User: The target is a CAP domain-containing protein from Streptomyces.

Target sequence: GTPAKPGKPKPKPKPKPKPDKPKATPSRTASPSASPSRTPQPPAPAPSSPADTVAREAAVEAEVLKLVNDERAKSGLGALAANSALTGLAEAFSDDMAARGFFAHTDPDGRSPWDRAAKAGITGLGAENIGRGQADAAAVLAAWMDSPENRANILNPGFTTVGAGVHLGPGGPWWTLEFGS

Starting minibinder: MEENFTKEELEKIRKELMKRSMKEFKDGVREVLGGISDSEIKEVYEKQGMKKFFREFEKEFEKELEREAKEKQ

The predicted pose of the binder on its target:
């Protein structure tokens, strides 16, 4: 910008530019779509090996990303690119919520999504959506689109990458999206 | 648990378990990801699934050793 006028002290502002659009927010207070009774109970898992479960999780994660990009296309936005690092972060978080029995953006160790991203060597994390109990990719996407903060993350024009992670198992499924730029 | 087995026994148990588990994983991937047409998404999730498979395999190997130890009785 223009150079400061001579002799004027720089204000000590904390000018937080207010985002004018819906928050693609690193908000630590999650407004996750917790889906208690509107979602059907989790499907009974077939007796299956862990190998089969891993394959099913990968397929459902891929479908979530497809549905996210379908919603973005309806709004005239570019598709988000699937990102391996964000996928690993999302998978690990869904696994952790299941393993430790919590449902929140801040984990029991007090770590925010950005703390977890930093520990994983990930830069550029912009937002996180979480869900629990929705039976399939369409159900969790619908729940997120019904939540203003989660919808804003899905429709944020500033994001370019995304990863999805799901944990199938008792008490779940647990769902996580990690958005990046 | 590994202390109950010779090196040769451990290798045999691991090889047989890996063969079964890998077949199940590959069959599952073919069935479920084969229907995904977006190649970038498919590639990312095939790679992540394989990483996850090997991680889970180590847990399955420990369980298999427990089961095999019972059968030695």
């Amino acid at each position: 910008g223009t150079p400061a006028k001579p002799g004027k002290p720089k204000p000590k502002p904390k000018p937080k530019p207010k985002p004018d659009k819906p928050k693609a927010t690193p908000s630590r207070t999650a407004s996750p779509s917790a889906s208690p009774s509107r979602t059907p109970q989790p499907p009974a898992p077939a007796p299956s090996s862990p190998a089969d479960t891993v394959a099913r999780e990968a397929a459902v994660e891929a479908e979530v990303l497809k549905l996210v990009n379908d919603e973005r296309a309806k709004s005239g936005l570019g598709a988000l690119a699937a990102n391996s690092a964000l996928t690993g972060l999302a998978e690990a978080f869904s696994d952790d919520m299941a393993a430790r029995g919590f449902f929140a953006h801040t984990d029991p160790d007090g770590r925010s999504p950005w703390d977890r991203a930093a520990k994983a060597g990930i830069t550029g994390l912009g937002a996180e959506n979480i869900g629990r109990g929705q039976a399939d990719a369409a159900a969790v996407l619908a729940a997120w689109m019904d939540s203003p903060e989660n919808r804003a993350n899905i429709l944020n024009p500033g994001f370019t990458t995304v990863g999805a992670g799901v944990h199938l198992g008792p008490g779940g499924p647990w769902w996580t999206l990690e958005f990046g730029s | 648990m590994e202390e109950n087995f010779t090196k040769e026994e451990l290798e045999k148990i691991r090889k047989e378990l890996m063969k079964r588990s890998m077949k199940e994983f590959k069959d599952g991937v073919r069935e479920v990801l084969g229907g995904i047409s977006d190649s970038e998404i498919k590639e990312v999730y095939e790679k992540q699934g394989m990483k996850k498979f090997f991680r889970e395999f180590e847990k399955e190997f420990e369980k298999e050793l427990e089961r095999e130890a019972k059968e030695k009785q």

Every structure and effect on binding here is computed, not measured.

How would you categorise the binder mutations Leu33 to Glu and Gly49 to Arg?

Expert: Strongly affinity-reducing, by prediction. In the parent, loop residue Leu33 rests on target Ala59, while Gly49 in helix 2 grazes target Val54. The variant has no reliable pose, possibly because both mutations put charge beside nonpolar surface.

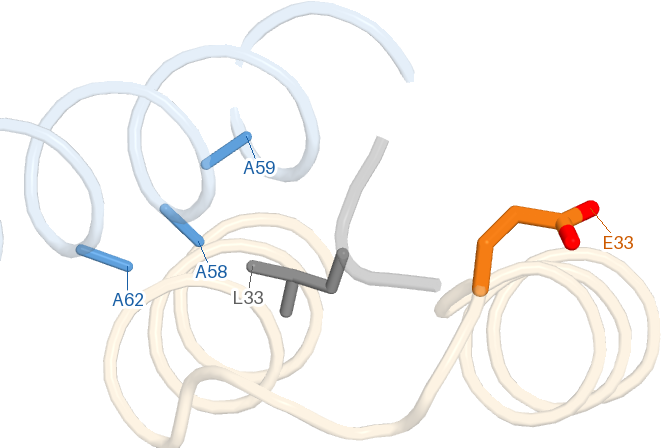
Leu33 to Glu on the parent's pose near target Ala58, Ala59 and Ala62, with the old side chain gray, the new orange and target residues blue. These views use one predicted model apiece and draw its polar contacts as dashes; the discussion ignores those that don't recur across predictions.

User: Would Gln48 to His with Glu60 to Met mature affinity?

Expert: No, predicted affinity erodes sharply. These helix 2 residues lie against target Thr87 and Pro50, respectively. The variant cannot be placed confidently, and the old contacts don't explain why.

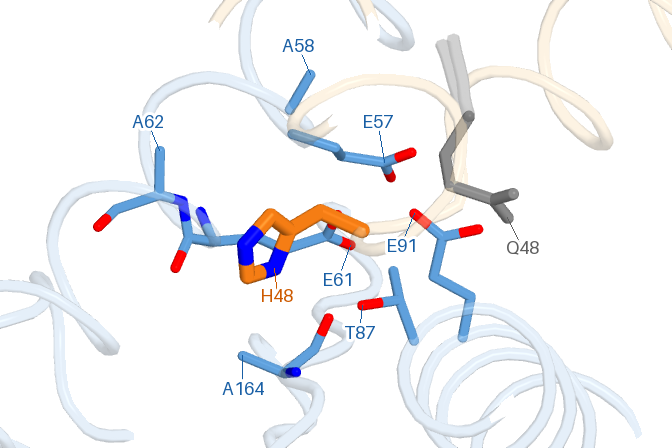
Gln48 to His on the parent's pose, near target Glu61, Ala62 and Thr87.

User: Do Ser21 to Gly, Glu24 to Pro and Gln48 to Ser improve or worsen binding?

Expert: They worsen predicted binding greatly, leaving the pose uncertain. Ser21 brushes target Ala51, Glu24 hydrogen-bonds to target Ser49, and Gln48 meets target Thr87. Glycine and proline both disfavor helices, so helix 1 may be weakened.

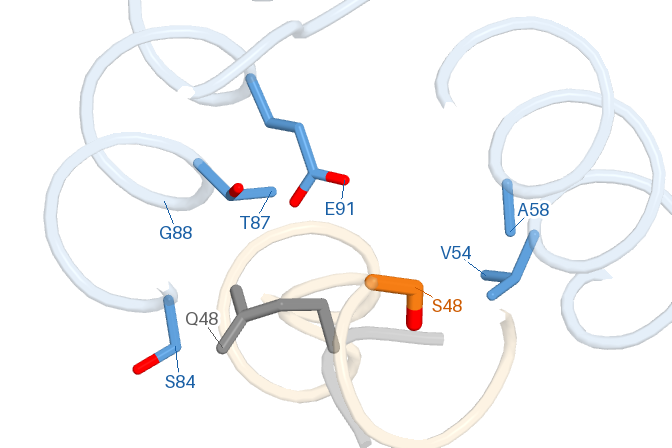
Gln48 to Ser, near target Ser84, Thr87 and Glu91.

User: Verdict on Glu40 to Leu with Phe53 to Leu?

Expert: Highly detrimental in the prediction, with no dependable pose. Both sit in helix 2, where Glu40 hardly reaches target Ala82 and Phe53 covers target Ala51. A smaller side chain at 53 might leave that alanine uncovered, though neither mutation is isolated.

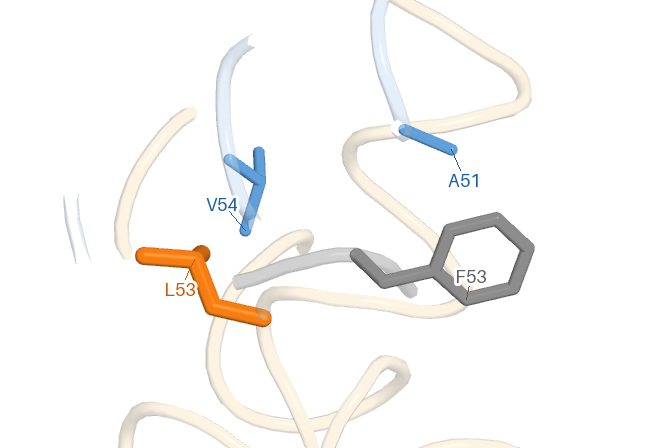
Phe53 to Leu, beside target Ala51 and Val54.

User: Would you expect Phe25 to Met with Glu60 to Met to destabilise the complex?

Expert: Yes, severe destabilisation is predicted. Phe25 in helix 1 lies against target Val54 and Ala55, and Glu60 against target Pro50. No convincing pose remains. Flexible methionine may substitute poorly for the ring, but Met60 also appears in an earlier large loss.

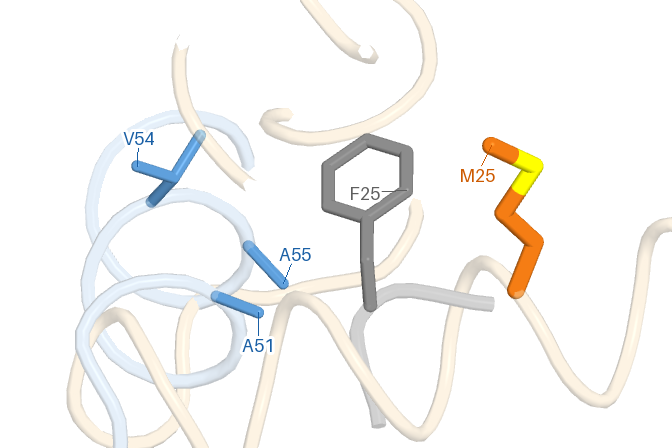
Phe25 to Met on the parent's pose, beside target Ala51, Val54 and Ala55.

User: Where would you class Glu24 to Ala with Val32 to Ile?

Expert: Roughly affinity-neutral, as computed, so the parent stays. Ala24 gives up the hydrogen bond to target Ser49 and only skims Ser49, Ala51 and Asp52. Ile32, in helix 1, keeps valine's contact with target Ala59 and adds Arg56. The effects may cancel, or both may be small.

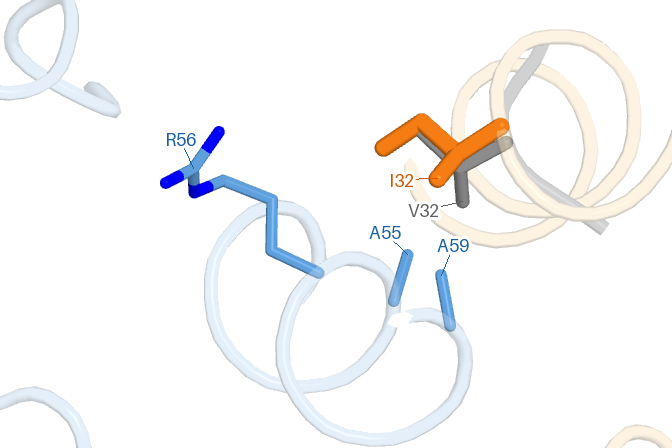
Val32 to Ile, beside target Ala55, Arg56 and Ala59.

User: Is Ile41 to Leu with Tyr45 to Phe an affinity-maturing change?

Expert: Yes, predicted affinity matures, and this becomes the parent. In helix 2, Ile41 touches target Ala62 and Leu65, whereas Leu41 has no lasting contact. Tyr45 lies against target Ala58, Glu61, Ala62, Leu65, Thr87 and Ala164, hydrogen-bonding to Thr87 and the Ala164 backbone. Phe45, lacking the hydroxyl, merely grazes target Ala59 and Ala62.

Those losses don't explain the gain, but the pose also shifts. Binder Val32 reaches target Arg56, and binder Lys52 forms a salt bridge with target Glu91. Meanwhile, binder Val44 and Gln48 lose their packing on target Ala82 and Thr87, and binder Glu56 nears the like-charged target Asp95.

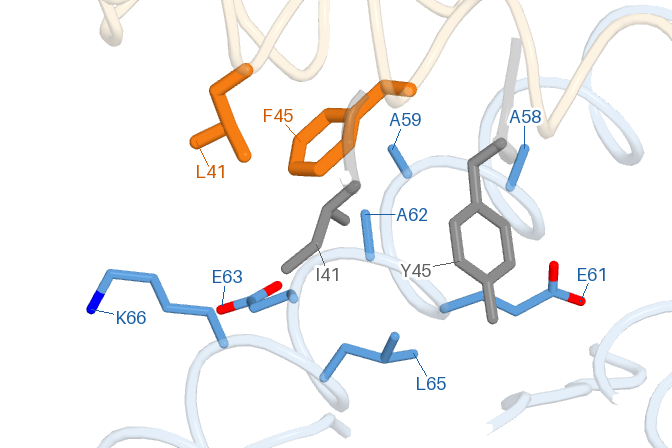
Tyr45 to Phe and Ile41 to Leu, near target Ala59, Ala62 and Leu65.

User: Is binding better or worse with Phe25 to Tyr and Val32 to Pro?

Expert: Much worse, by prediction, with no trustworthy pose. Phe25 now covers target Ala51, Val54 and Ala55, while Val32 meets target Arg56 and Ala59. Tyrosine could bury a hydroxyl against nonpolar surface, and proline could distort helix 1.

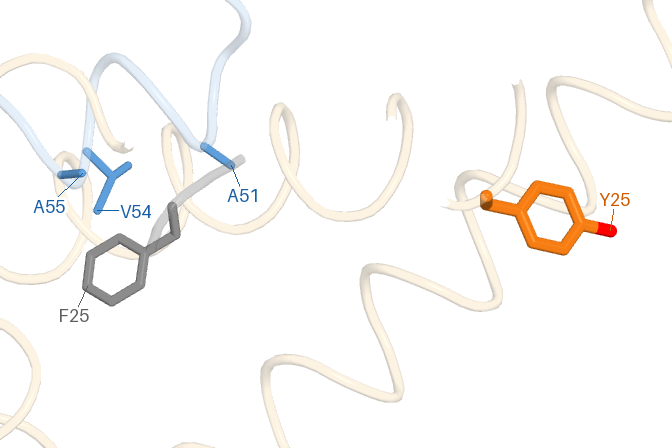
Phe25 to Tyr on the parent's pose, beside target Ala51, Val54 and Ala55.

User: Your verdict on Val32 to Phe, Phe45 to Lys and Glu60 to Leu?

Expert: Very detrimental, as modelled, and the pose is unresolved. Phenylalanine may be too bulky for valine's place against target Arg56 and Ala59. Lys45 puts charge where a ring brushes target Ala59 and Ala62, and Leu60 alters the contact with target Pro50. Any could contribute.

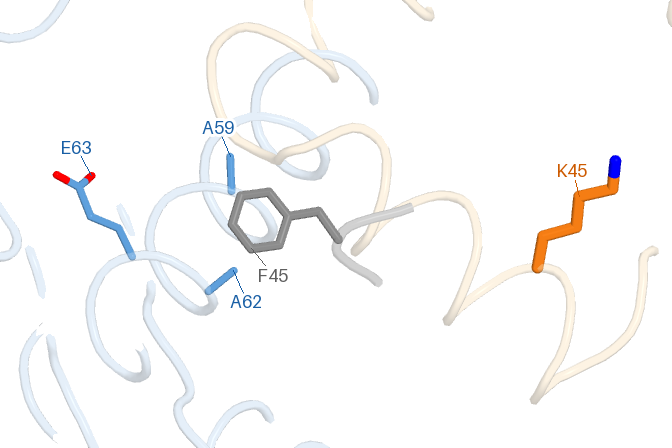
Phe45 to Lys on the parent's pose, near target Ala59, Ala62 and Glu63.

User: Should Val29 to Ile with Glu60 to Ser destabilise the complex?

Expert: Yes, it is predicted to be far less stable, with no clear pose. Val29 in helix 1 lightly touches target Ala55, and isoleucine adds bulk there. Serine may be too short to replace Glu60 against target Pro50, though longer replacements also accompany losses.

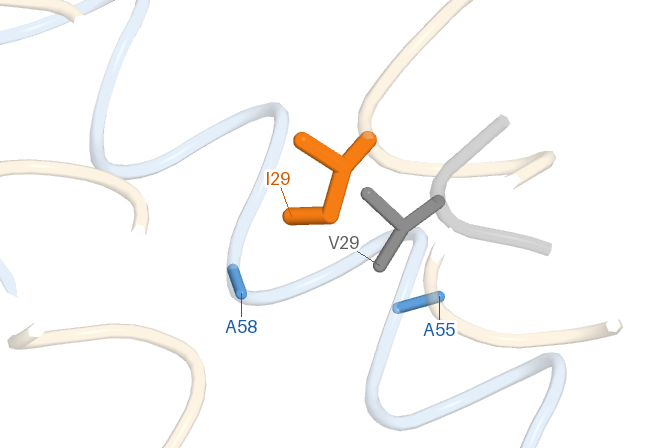
Val29 to Ile, near target Ala55 and Ala58.

User: Which category fits Arg55 to Glu with Glu60 to Tyr?

Expert: Affinity-reducing, by a wide predicted margin. Binder Arg55 in helix 2 forms a salt bridge with target Glu91, so reversing its charge plausibly brings repulsion. Tyr60 also changes the side chain meeting target Pro50. The variant has no credible pose.

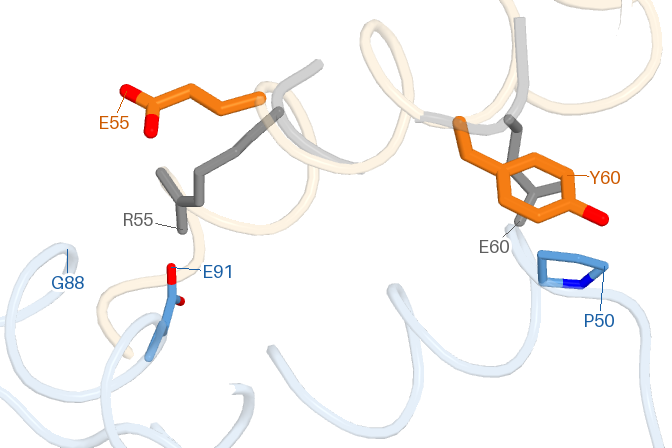
Arg55 to Glu and Glu60 to Tyr on the parent's pose, with target Pro50, Gly88 and Glu91.

User: Would Gly49 to Met with Glu56 to Arg count as affinity maturation?

Expert: No, computed affinity drops steeply, and the pose is doubtful. Glu56 in helix 2 rests on target Val54 near Asp95, so arginine looks attractive on charge alone. However, Gly49 skims target Ala58, and methionine might not fit there, as with arginine earlier.

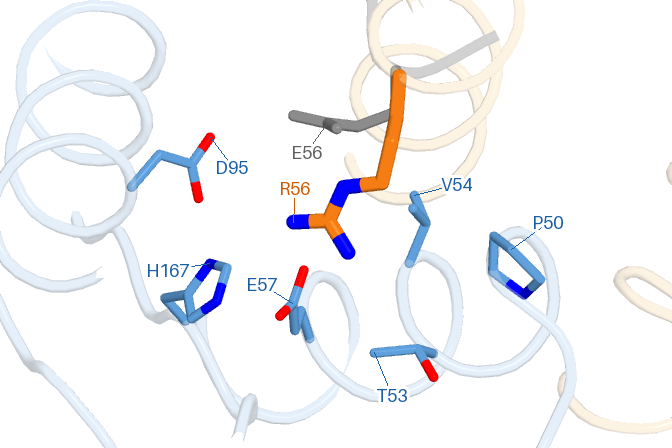
Glu56 to Arg on the parent's pose, near target Val54, Glu57 and Asp95.

User: Do Glu24 to Thr, Glu56 to Val and Glu60 to Gln help or hurt binding?

Expert: They hurt predicted binding badly, leaving no reliable pose. The three glutamates contact target Ser49, Val54 and Pro50, respectively. Threonine and valine are shorter and less helix-friendly, which may matter. Losing the Ser49 hydrogen bond seems insufficient, since the Ala24 variant holds level without it.

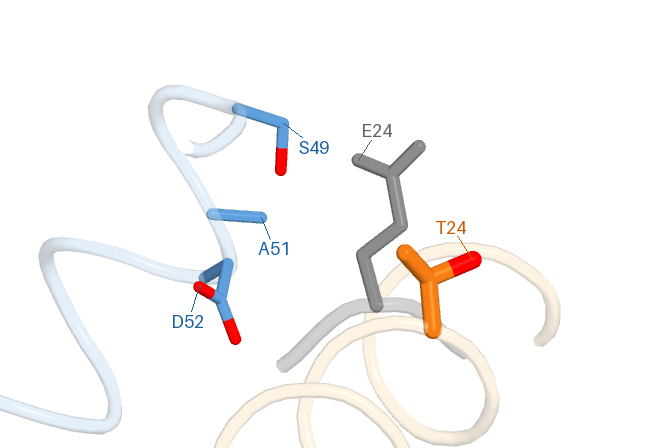
Glu24 to Thr on the parent's pose, near target Ser49, Ala51 and Asp52.

User: What is the verdict on Val29 to Leu with Lys51 to Glu?

Expert: Heavily detrimental, according to the prediction, with the placement uncertain. Leucine enlarges the side chain grazing target Ala55. Lys51 in helix 2 hydrogen-bonds to target Ser84, and glutamate could lose that bond while adding negative charge near target Glu91.

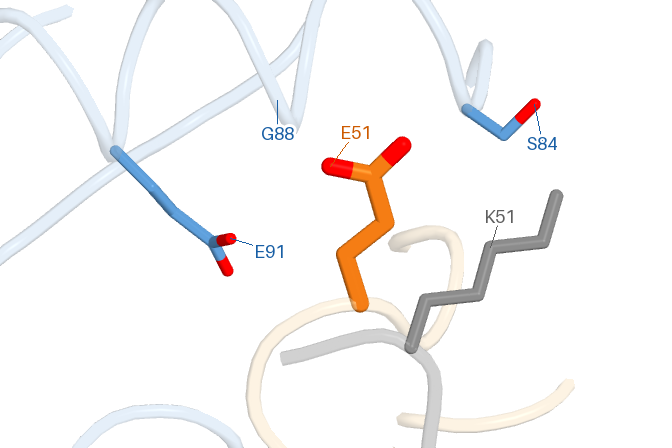
Lys51 to Glu, near target Ser84, Gly88 and Glu91.

User: Would you expect Gln48 to Phe with Phe54 to Leu to destabilise the complex?

Expert: No, it is predicted to be greatly stabilised, and this becomes the parent. Gln48 only brushes target Ala82, whereas Phe48 nestles against target Ala58, Glu61, Ala62, Leu65 and Ala82, much of the patch Tyr45 originally covers. Small alanines plausibly leave room for a ring, which histidine's more polar one may suit less well. Binder position 54 makes no steady contact with either side chain, so Phe48 is the likelier cause, though it isn't isolated.

The pose shifts too. Binder Phe25 gains target Ala58, and binder Leu33 gains target Ala59 and Glu63. Binder Lys52 loses its contact with target Glu57 and its salt bridges with Glu61 and Glu91.

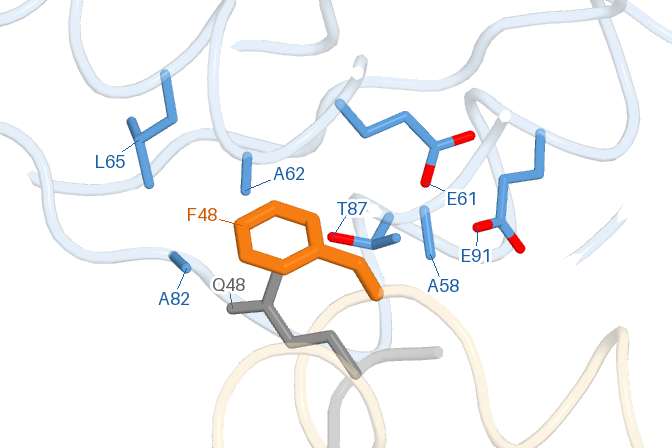
Gln48 to Phe, among target Ala58, Glu61, Ala62, Leu65 and Ala82.

User: How would you categorise Gly34 to Pro, Leu41 to Ile and Met50 to Glu?

Expert: Affinity-enhancing in the prediction, so all are kept. None of these positions steadily touches the target before or after, although binder Glu56 gains contact with target Pro50. The benefit may be indirect, perhaps through proline stiffening the loop between the helices.

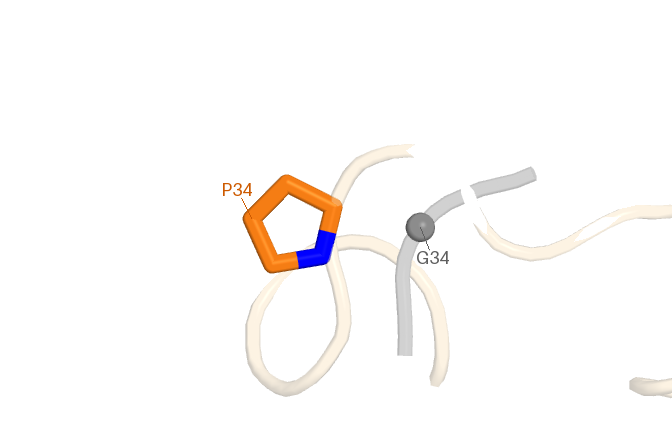
Gly34 to Pro, with no target residue close enough to draw.

User: Which design is best overall, and what does this target want?

Expert: That last variant, with a confidently modelled interface and far better predicted binding than the start. It carries Gly34 to Pro, Tyr45 to Phe, Gln48 to Phe, Met50 to Glu and Phe54 to Leu, with Ile41 restored.

Final sequence: MEENFTKEELEKIRKELMKRSMKEFKDGVREVLPGISDSEIKEVFEKFGEKKFLREFEKEFEKELEREAKEKQ

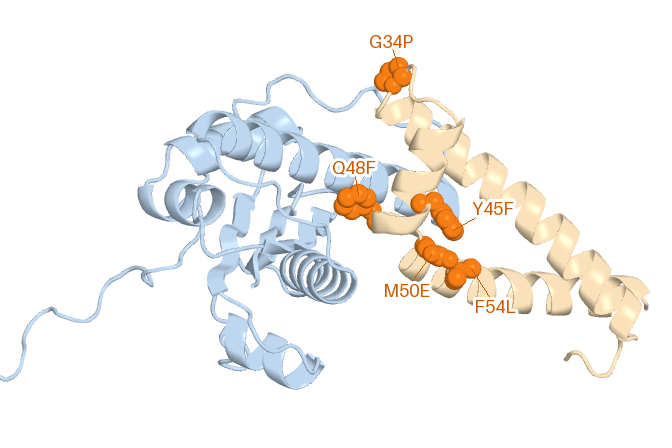
The final complex, with target pale blue, binder pale orange and side chains differing from the start as orange spheres.

The predictions favor nonpolar coverage of the target's alanine-rich helix. Binder phenylalanines suit position 48 around target Ala62 and Leu65, position 25 over Val54, Ala55 and Ala58, and position 53 on Ala51. Aliphatic binder residues Val29, Val32, Leu33 and Val44 fill in around target Ala55, Ala58 and Ala59.

Charged side chains suit the edges. Binder Glu31 pairs with target Arg56, and binder Lys52 with target Glu57 and Asp95. Binder Glu24 hydrogen-bonds to target Ser49, while binder Glu56 and Glu60 rest on target Pro50.

The predictions argue against proline in helix 1, charge facing the nonpolar patch, extra bulk at binder positions 29 and 49, and acids at 51 and 55 near target Glu91. Every variant replacing binder Glu60 also fares much worse. These mutations always come with others, so each warning is an inference.